# Side-chain requirements of a minibinder against a bacterial GTP cyclohydrolase

A protein surface built largely from β-strands sets nonpolar side chains beside charged ones and exposed backbone groups. A binder has to cover the first without leaving the others buried and unpaired. The site examined here, on a bacterial GTP cyclohydrolase, poses this problem to a 91-residue minibinder. All structures and outcomes below are computed by a structure predictor, and real binding may differ.

Target sequence (possibly one domain of the enzyme): MKDIQNQPDHRRIAIQKVGVKNISYPITVLDKAKKVQHTVATVNMYVNLPHHFKGTHMSRFIEILNRFHGEINLRSFHHILVEMKVKLQAQAAHMEIEFPYFLKKRTNTPNNLGIGEYTCRMHGSLTDSDNLTLNVRVPVSPPRPVRIDDGLPRSFGHWGFADICLKFRHFVWLEDLIQMVEEVTSQHLNTPECSDSALTVETLTKALGNRLAKHRDISWFSITVENLSEGYSTFASLESPSNPSN

Starting binder: MSKVLISEEDIKAAEELLEALKEGEEVEIQIIQKVGRAPTGQNLVLIVIHYFTPKSDELLIFFVYSDKVPDFSTKEKIIKVLEEVLEIARQ

Here is the predicted structure of the unmutated complex.
Amino acid sequence: MKDIQNQPDHRRIAIQKVGVKNISYPITVLDKAKKVQHTVATVNMYVNLPHHFKGTHMSRFIEILNRFHGEINLRSFHHILVEMKVKLQAQAAHMEIEFPYFLKKRTNTPNNLGIGEYTCRMHGSLTDSDNLTLNVRVPVSPPRPVRIDDGLPRSFGHWGFADICLKFRHFVWLEDLIQMVEEVTSQHLNTPECSDSALTVETLTKALGNRLAKHRDISWFSITVENLSEGYSTFASLESPSNPSN
Amino acid sequence: MSKVLISEEDIKAAEELLEALKEGEEVEIQIIQKVGRAPTGQNLVLIVIHYFTPKSDELLIFFVYSDKVPDFSTKEKIIKVLEEVLEIARQ
């Protein structure tokens, strides 16, 4: 037997990933109030391959997505990844779906009609095992006027955002998750002690972490709270402490 | 407008809103549109409506495939869009 370790091998550069990005696609997602909610997603689909693609493989991603009729949930997400892996003979399949999710909003006054809009991202990967994360961006309210040079405000900005990334043990409604986050951020914004220390990215991040750590159906989470200022932002983040492999 | 994706529950909400608008009831309304492009080249428009009437407080959400983005700038135009959506949805 010859010694293989001493041979240089530059004979091939393998393509590591191939896919499609930025597919605008109508989807439905599970919704507590309406059972399903129609929304529009930006979809990325890609695979890891040990060998060359040829022909019209890019259209195959669209064909796979079409089989599921825009129904995007935990069941269908997994099945789409399986189809990608099988149909493309891939070692791994990946899908990223970004979509707005909507809740009707009423403030503490009956005349303040609104629509809550929450950017959601699902990222799934299928290798030997299935890995799915959900990210939800929740604005930290209330909106504040954004000043323009020497004029009246043209738009309303938020104090910042809470970005919550999750893995689940069991199903959780997006509405319930968002409501939980908003309850925490609202309490901290409305506290009589709303000083710099009470309203900081650190205090909000810790409060959200304490609340999420108590949730039975969430197996892992990562939180980033960001405060928006002119020209920069401040942030704090934490990750759940209960990962046994860490 | 060539195609509509709308649930049965949202069809009922659209009918209710349309009736309230036509009868001159007091309606509070907020509308958001998200415009994308379908693979066919048509506009794919997500329409999100929060409305409040004396009887209802509902969030109505549906898609239209259309060469032109629907116009919600007046009550009359809102009525026309809702009528067209419901006509297509009932086919």

The starting binder meets the target mainly through its second, third and fourth strands. Each variant is made from, and compared with, the parent sequence, meaning the best design so far. Substitutions always refer to the binder.

## The central strands and target F102

The first variant combines E28P, L46K and L59T. In the parent, binder E28 rests on target L113, and binder L46 covers target T39, V40 and F102. Binder L59 lies against target F102, L103 and K104, with a backbone hydrogen bond to target K34. The predicted effect is strongly negative, and the variant is discarded. No reliable complex emerges, so its contacts cannot be read. A charge in a nonpolar patch, a proline in a strand and a shortened side chain at 59 are all possible causes.

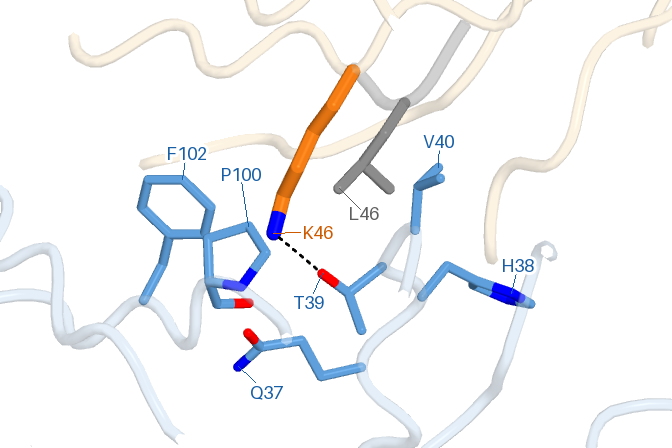
L46K beside target Q37, H38, T39, V40, P100 and F102, with the old side chain gray, the new one orange and target residues blue. Only one of the repeated predictions is pictured each time, with dashes for its possible hydrogen bonds; the text goes by what most predictions agree on, which may be fewer bonds.

L46F alone puts an aromatic ring in place of the leucine covering target T39, V40 and F102. This variant ranks worse. The phenylalanine keeps those partners and also reaches target H38, so lost contacts do not explain the result. A rigid, bulky ring may fit this space less comfortably than a branched aliphatic chain.

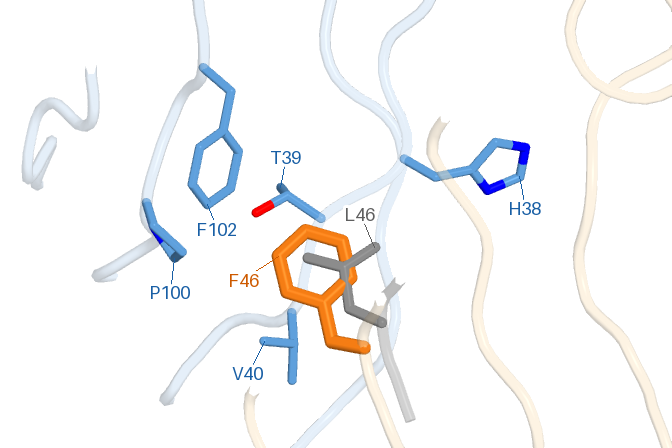
L46F with target H38, T39, V40, P100 and F102.

E16K, R37I and V48A come together. Binder E16 has no lasting contact, R37 only grazes target S24, and V48 sits against target F102 and I115. The combination is predicted to diminish binding and is dropped. Positions 16 and 37 remain as peripheral as before, while the alanine touches F102 but no longer reaches I115. Thinner hydrophobic packing is a plausible cause, although V48A is not isolated.

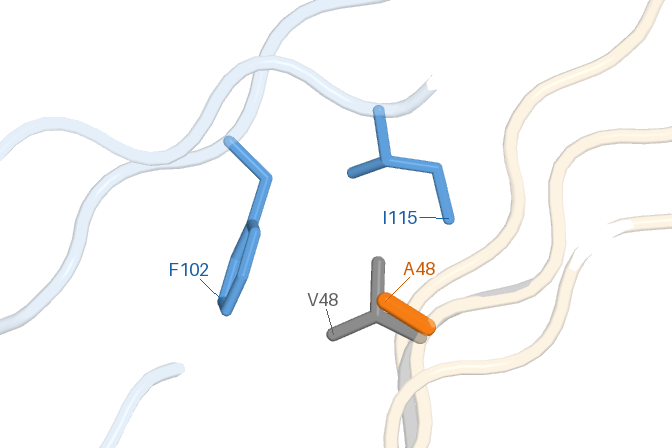
V48A with target F102 and I115.

## The rim and the middle of the sheet

L5Y, E28Y and H50Y each introduce a tyrosine. Binder L5 lies on target P26 and binder E28 on target L113. Binder H50 contacts target K104, L113 and I115 and hydrogen-bonds to the backbone of target G114. The set is predicted to be tolerated, with no clear gain, so the parent stays. The tyrosines at 5 and 28 merely brush target H38 and N112, respectively. The one at 50 lies against target K104, G114 and I115 without the hydrogen bond. The original contacts thus seem replaceable, though gains and losses may cancel.

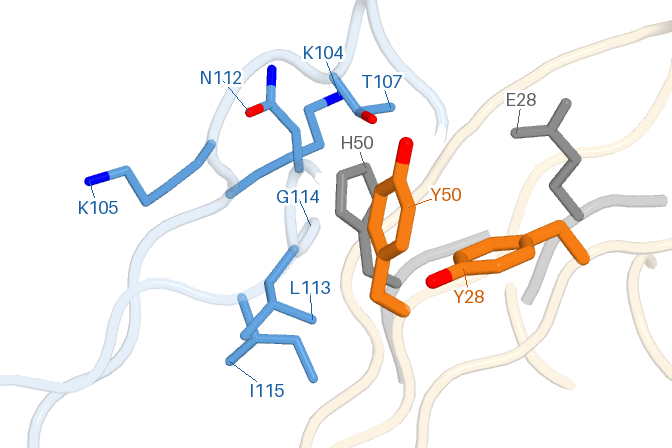
H50Y and E28Y with target K104, K105, T107, N112, L113, G114 and I115.

Another variant carries I6K, K34F and Y65H. Binder I6 and Y65 lightly touch target H38 and P26, respectively, whereas binder K34 lies on target F102 and forms a salt bridge with target E117. The modelled interaction gets weaker, and the parent is retained. The lysine at 6 still skims H38, and the histidine at 65 makes no persistent contact. The phenylalanine lies against both F102 and E117 but cannot pair with the carboxylate. Covering a charge while removing its partner may be the cost, though the other substitutions could contribute.

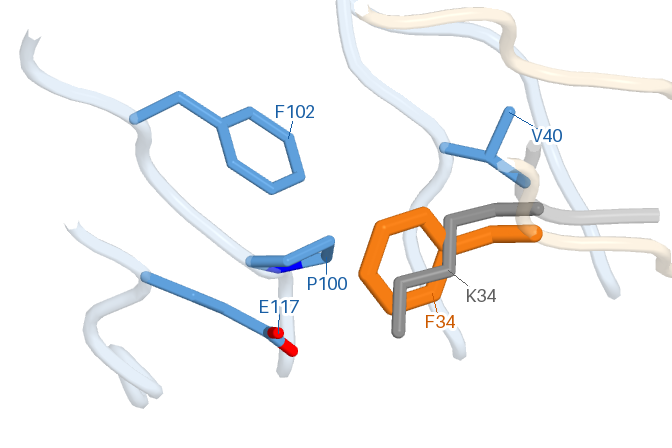
K34F with target V40, P100, F102 and E117.

I6T, L46I and D57A alter the slight contact of binder I6 with target H38, the leucine over target T39, V40 and F102, and an aspartate that forms a salt bridge with target R106. The variant ranks level with the parent and is not adopted. The threonine still grazes H38, and the isoleucine keeps the leucine's partners, suggesting that an aliphatic chain of this size suits position 46. The alanine loses the salt bridge but preserves a backbone hydrogen bond to target K104, which needs no particular side chain.

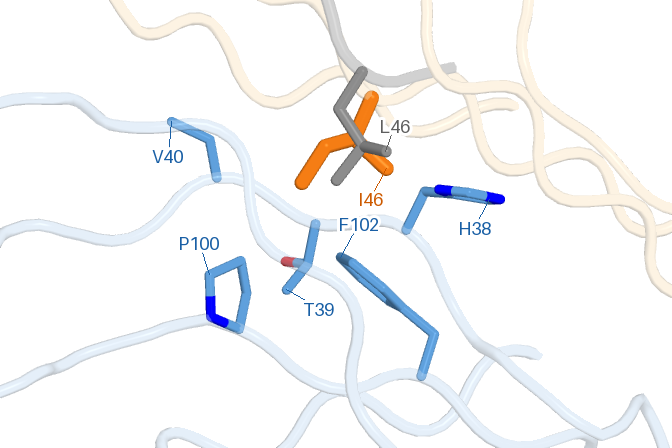
L46I with target H38, T39, V40, P100 and F102.

## The patch around target F102 and I115

E9Q, V48I and L59Q are made together. Binder E9 skims target K34, binder V48 contacts target F102 and I115, and binder L59 spans target F102, L103 and K104. The predicted effect is negative. The glutamine at 9 settles against target K34, and the isoleucine keeps the valine's partners. The glutamine at 59 retains its backbone hydrogen bond and its contact with K104 but leaves F102 and L103, making it the likeliest source of the loss.

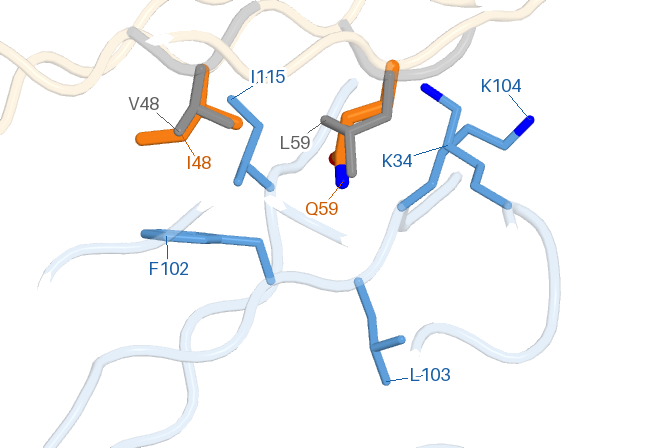
L59Q and V48I with target K34, F102, L103, K104 and I115.

L46D, V48F and F52D change the third strand, where binder L46 covers target T39, V40 and F102, V48 meets target F102 and I115, and F52 rests on target L113. This variant ranks far worse. The aspartate at 46 hydrogen-bonds to T39 and the backbone of V40 but abandons F102, and the ring at 48 loses I115. The aspartate at 52 stays on L113 and gains a salt bridge to target R106. These new polar bonds probably cannot repay the cost of stripping water from a carboxylate and disturbing the nonpolar patch, though the blame cannot be divided.

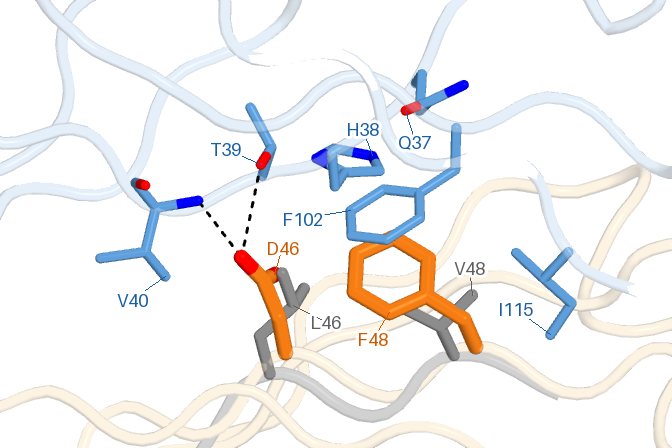
L46D and V48F with target Q37, H38, T39, V40, F102 and I115.

L59Y, by itself, enlarges the residue lying across target F102, L103 and K104. It is predicted to be damaging. The tyrosine keeps the backbone hydrogen bond and lies against target K34, K104 and I115, but not F102 or L103. Binder D57 also loses its salt bridge to target R106. Tyrosine and glutamine give up the same partners, which suggests that leucine's fit against F102 and L103 matters more than bulk.

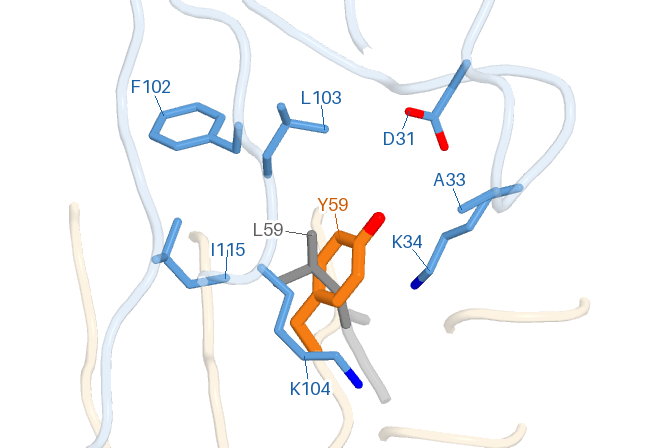
L59Y with target D31, A33, K34, F102, L103, K104 and I115.

V48I alone adds a carbon to the valine facing target F102 and I115. Predicted binding is essentially unchanged, and valine is kept. Isoleucine holds both partners, as neither alanine nor phenylalanine does, so a medium, β-branched side chain appears to fit. The result also points away from V48I as the cause of the earlier loss with E9Q and L59Q.

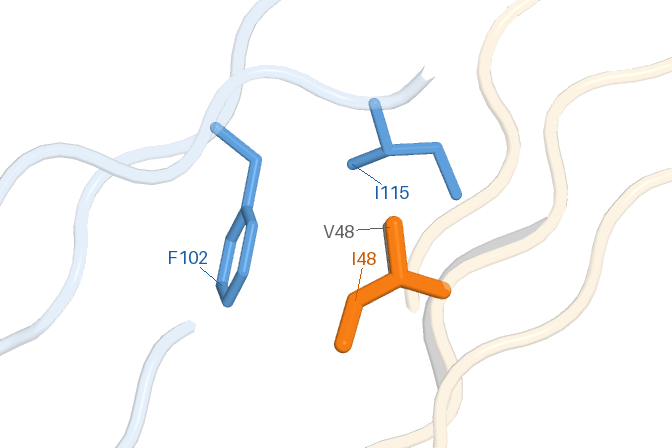
V48I with target F102 and I115.

## The flanks of the sheet

I29E, P39L and F52R change a residue that grazes target L113, a loop proline without stable contact, and the phenylalanine resting on L113, respectively. Together they are predicted to boost binding, and this variant becomes the parent sequence. The glutamate lightly touches target N111 and L113, and the leucine just reaches target I62. The arginine stays on L113 and hydrogen-bonds to target N112, despite lying near the like charge of target R106. Its long chain may suit a loop offering both nonpolar and polar partners, but no substitution can be credited individually.

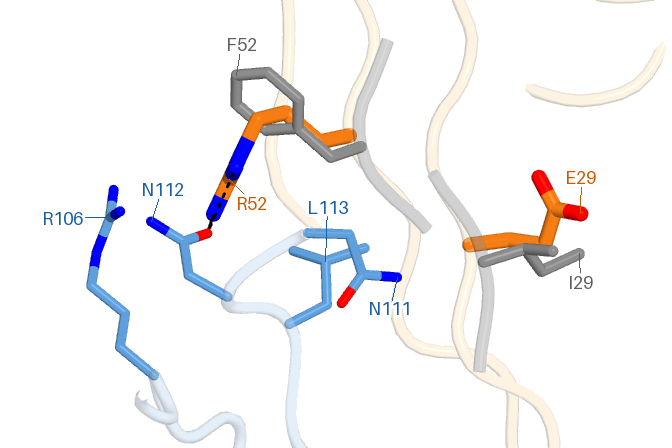
F52R and I29E with target R106, N111, N112 and L113.

L59Q is now made alone in the new parent, whose leucine still spans target F102, L103 and K104. The modelled interaction gets weaker, so leucine stays. Glutamine again keeps K104 and the backbone hydrogen bond to target K34 while losing F102 and L103. Isolated in this way, it supports the inference that a polar amide is a poor match for this nonpolar surface.

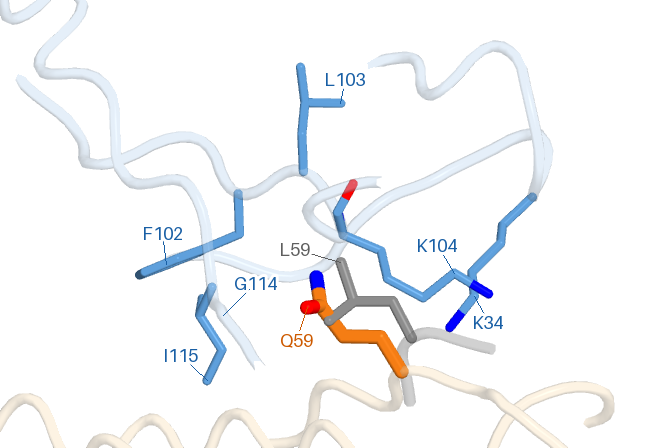
L59Q with target K34, F102, L103, K104, G114 and I115.

D10L, E28M and Y51Q replace binder D10, which forms a salt bridge with target K34, E28, which lies on target L113, and Y51, which only brushes L113. The combination is predicted to diminish binding sharply and is set aside. Positions 10 and 51 lose contact, and the methionine only skims target P110 and N112. The backbone hydrogen bond from binder L59 to target K34 also disappears. Losing both links to that lysine may be costly, and the tyrosine may have supported the binder's own fold.

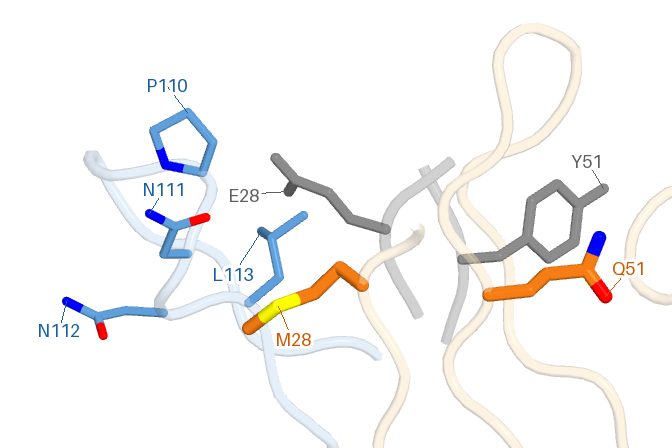
E28M and Y51Q with target P110, N111, N112 and L113.

Q30L, Y51I and L60Q follow. In the parent, binder Q30 lies on target L113 and I115, Y51 grazes target L113, and L60 has no regular partner on the target. The predicted effect is strongly negative, and the parent stands. None of the new residues holds a stable contact. Losing the packing of Q30 may contribute, but the contacts say little about the size of the drop. Positions 51 and 60 alternate with target-facing strand residues and probably point into the binder, so its core may be disturbed.

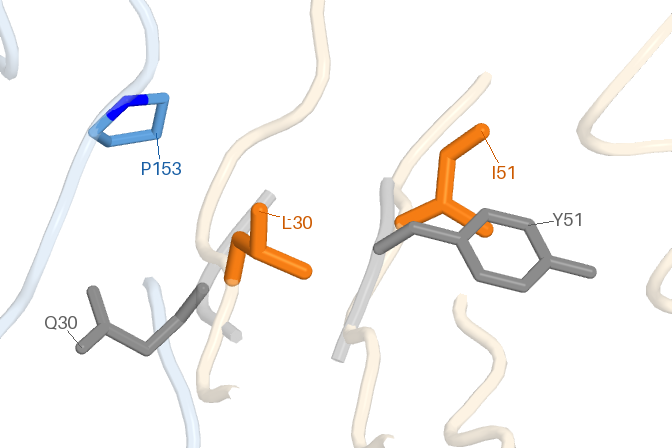
Q30L and Y51I, with the parent binder laid onto the new pose and target P153 drawn.

F63V shrinks an aromatic residue that covers target P26, H38, T39 and V40. The substitution is predicted to be advantageous and is carried forward. Valine gives up P26 but keeps the rest. Binder L44 gains target S24 and Y25, and binder L39 now rests firmly on target I62, although binder R52 loses its hydrogen bond to target N112. The smaller side chain, well suited to a strand, may let this flank settle closer to the target.

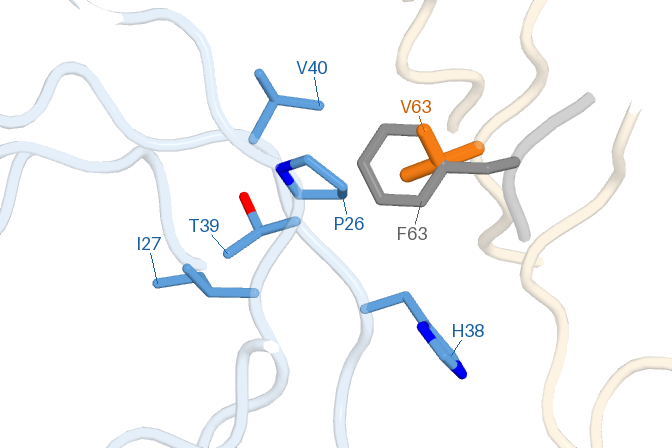
F63V with target P26, I27, H38, T39 and V40.

## The interface as a whole

The best design carries I29E, P39L, F52R and F63V. It ranks far better than the starting binder, and its interface is predicted with confidence.

Final binder: MSKVLISEEDIKAAEELLEALKEGEEVEEQIIQKVGRALTGQNLVLIVIHYRTPKSDELLIFVVYSDKVPDFSTKEKIIKVLEEVLEIARQ

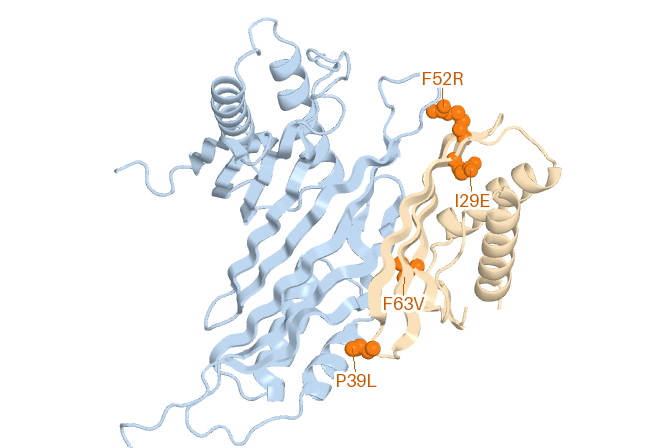
The final complex, with the target pale blue, the binder pale orange and side chains that differ from the start as orange spheres.

The predictions favor a medium-sized aliphatic center: leucine or isoleucine at binder position 46, valine or isoleucine at 48, and leucine at 59, together covering target V40, F102, L103 and I115. Valine is preferred to phenylalanine at 63, beside target H38, T39 and V40. Around this center, the best model retains backbone hydrogen bonds from binder positions 57 and 59, and salt bridges from binder D10 to target K34 and from binder K34 to target E117. On the flanks, binder L44 lies over target S24 to P26, and binder E29, L39 and R52 are favored as a group.

The predictions argue against aromatic residues at 46 and 59 and against glutamine at 59. Less certainly, because the evidence comes from combined substitutions, they disfavor charge at 46, a much smaller or larger residue at 48, removal of the salt bridges at 10 and 34, and replacement of binder Q30, Y51 or L60.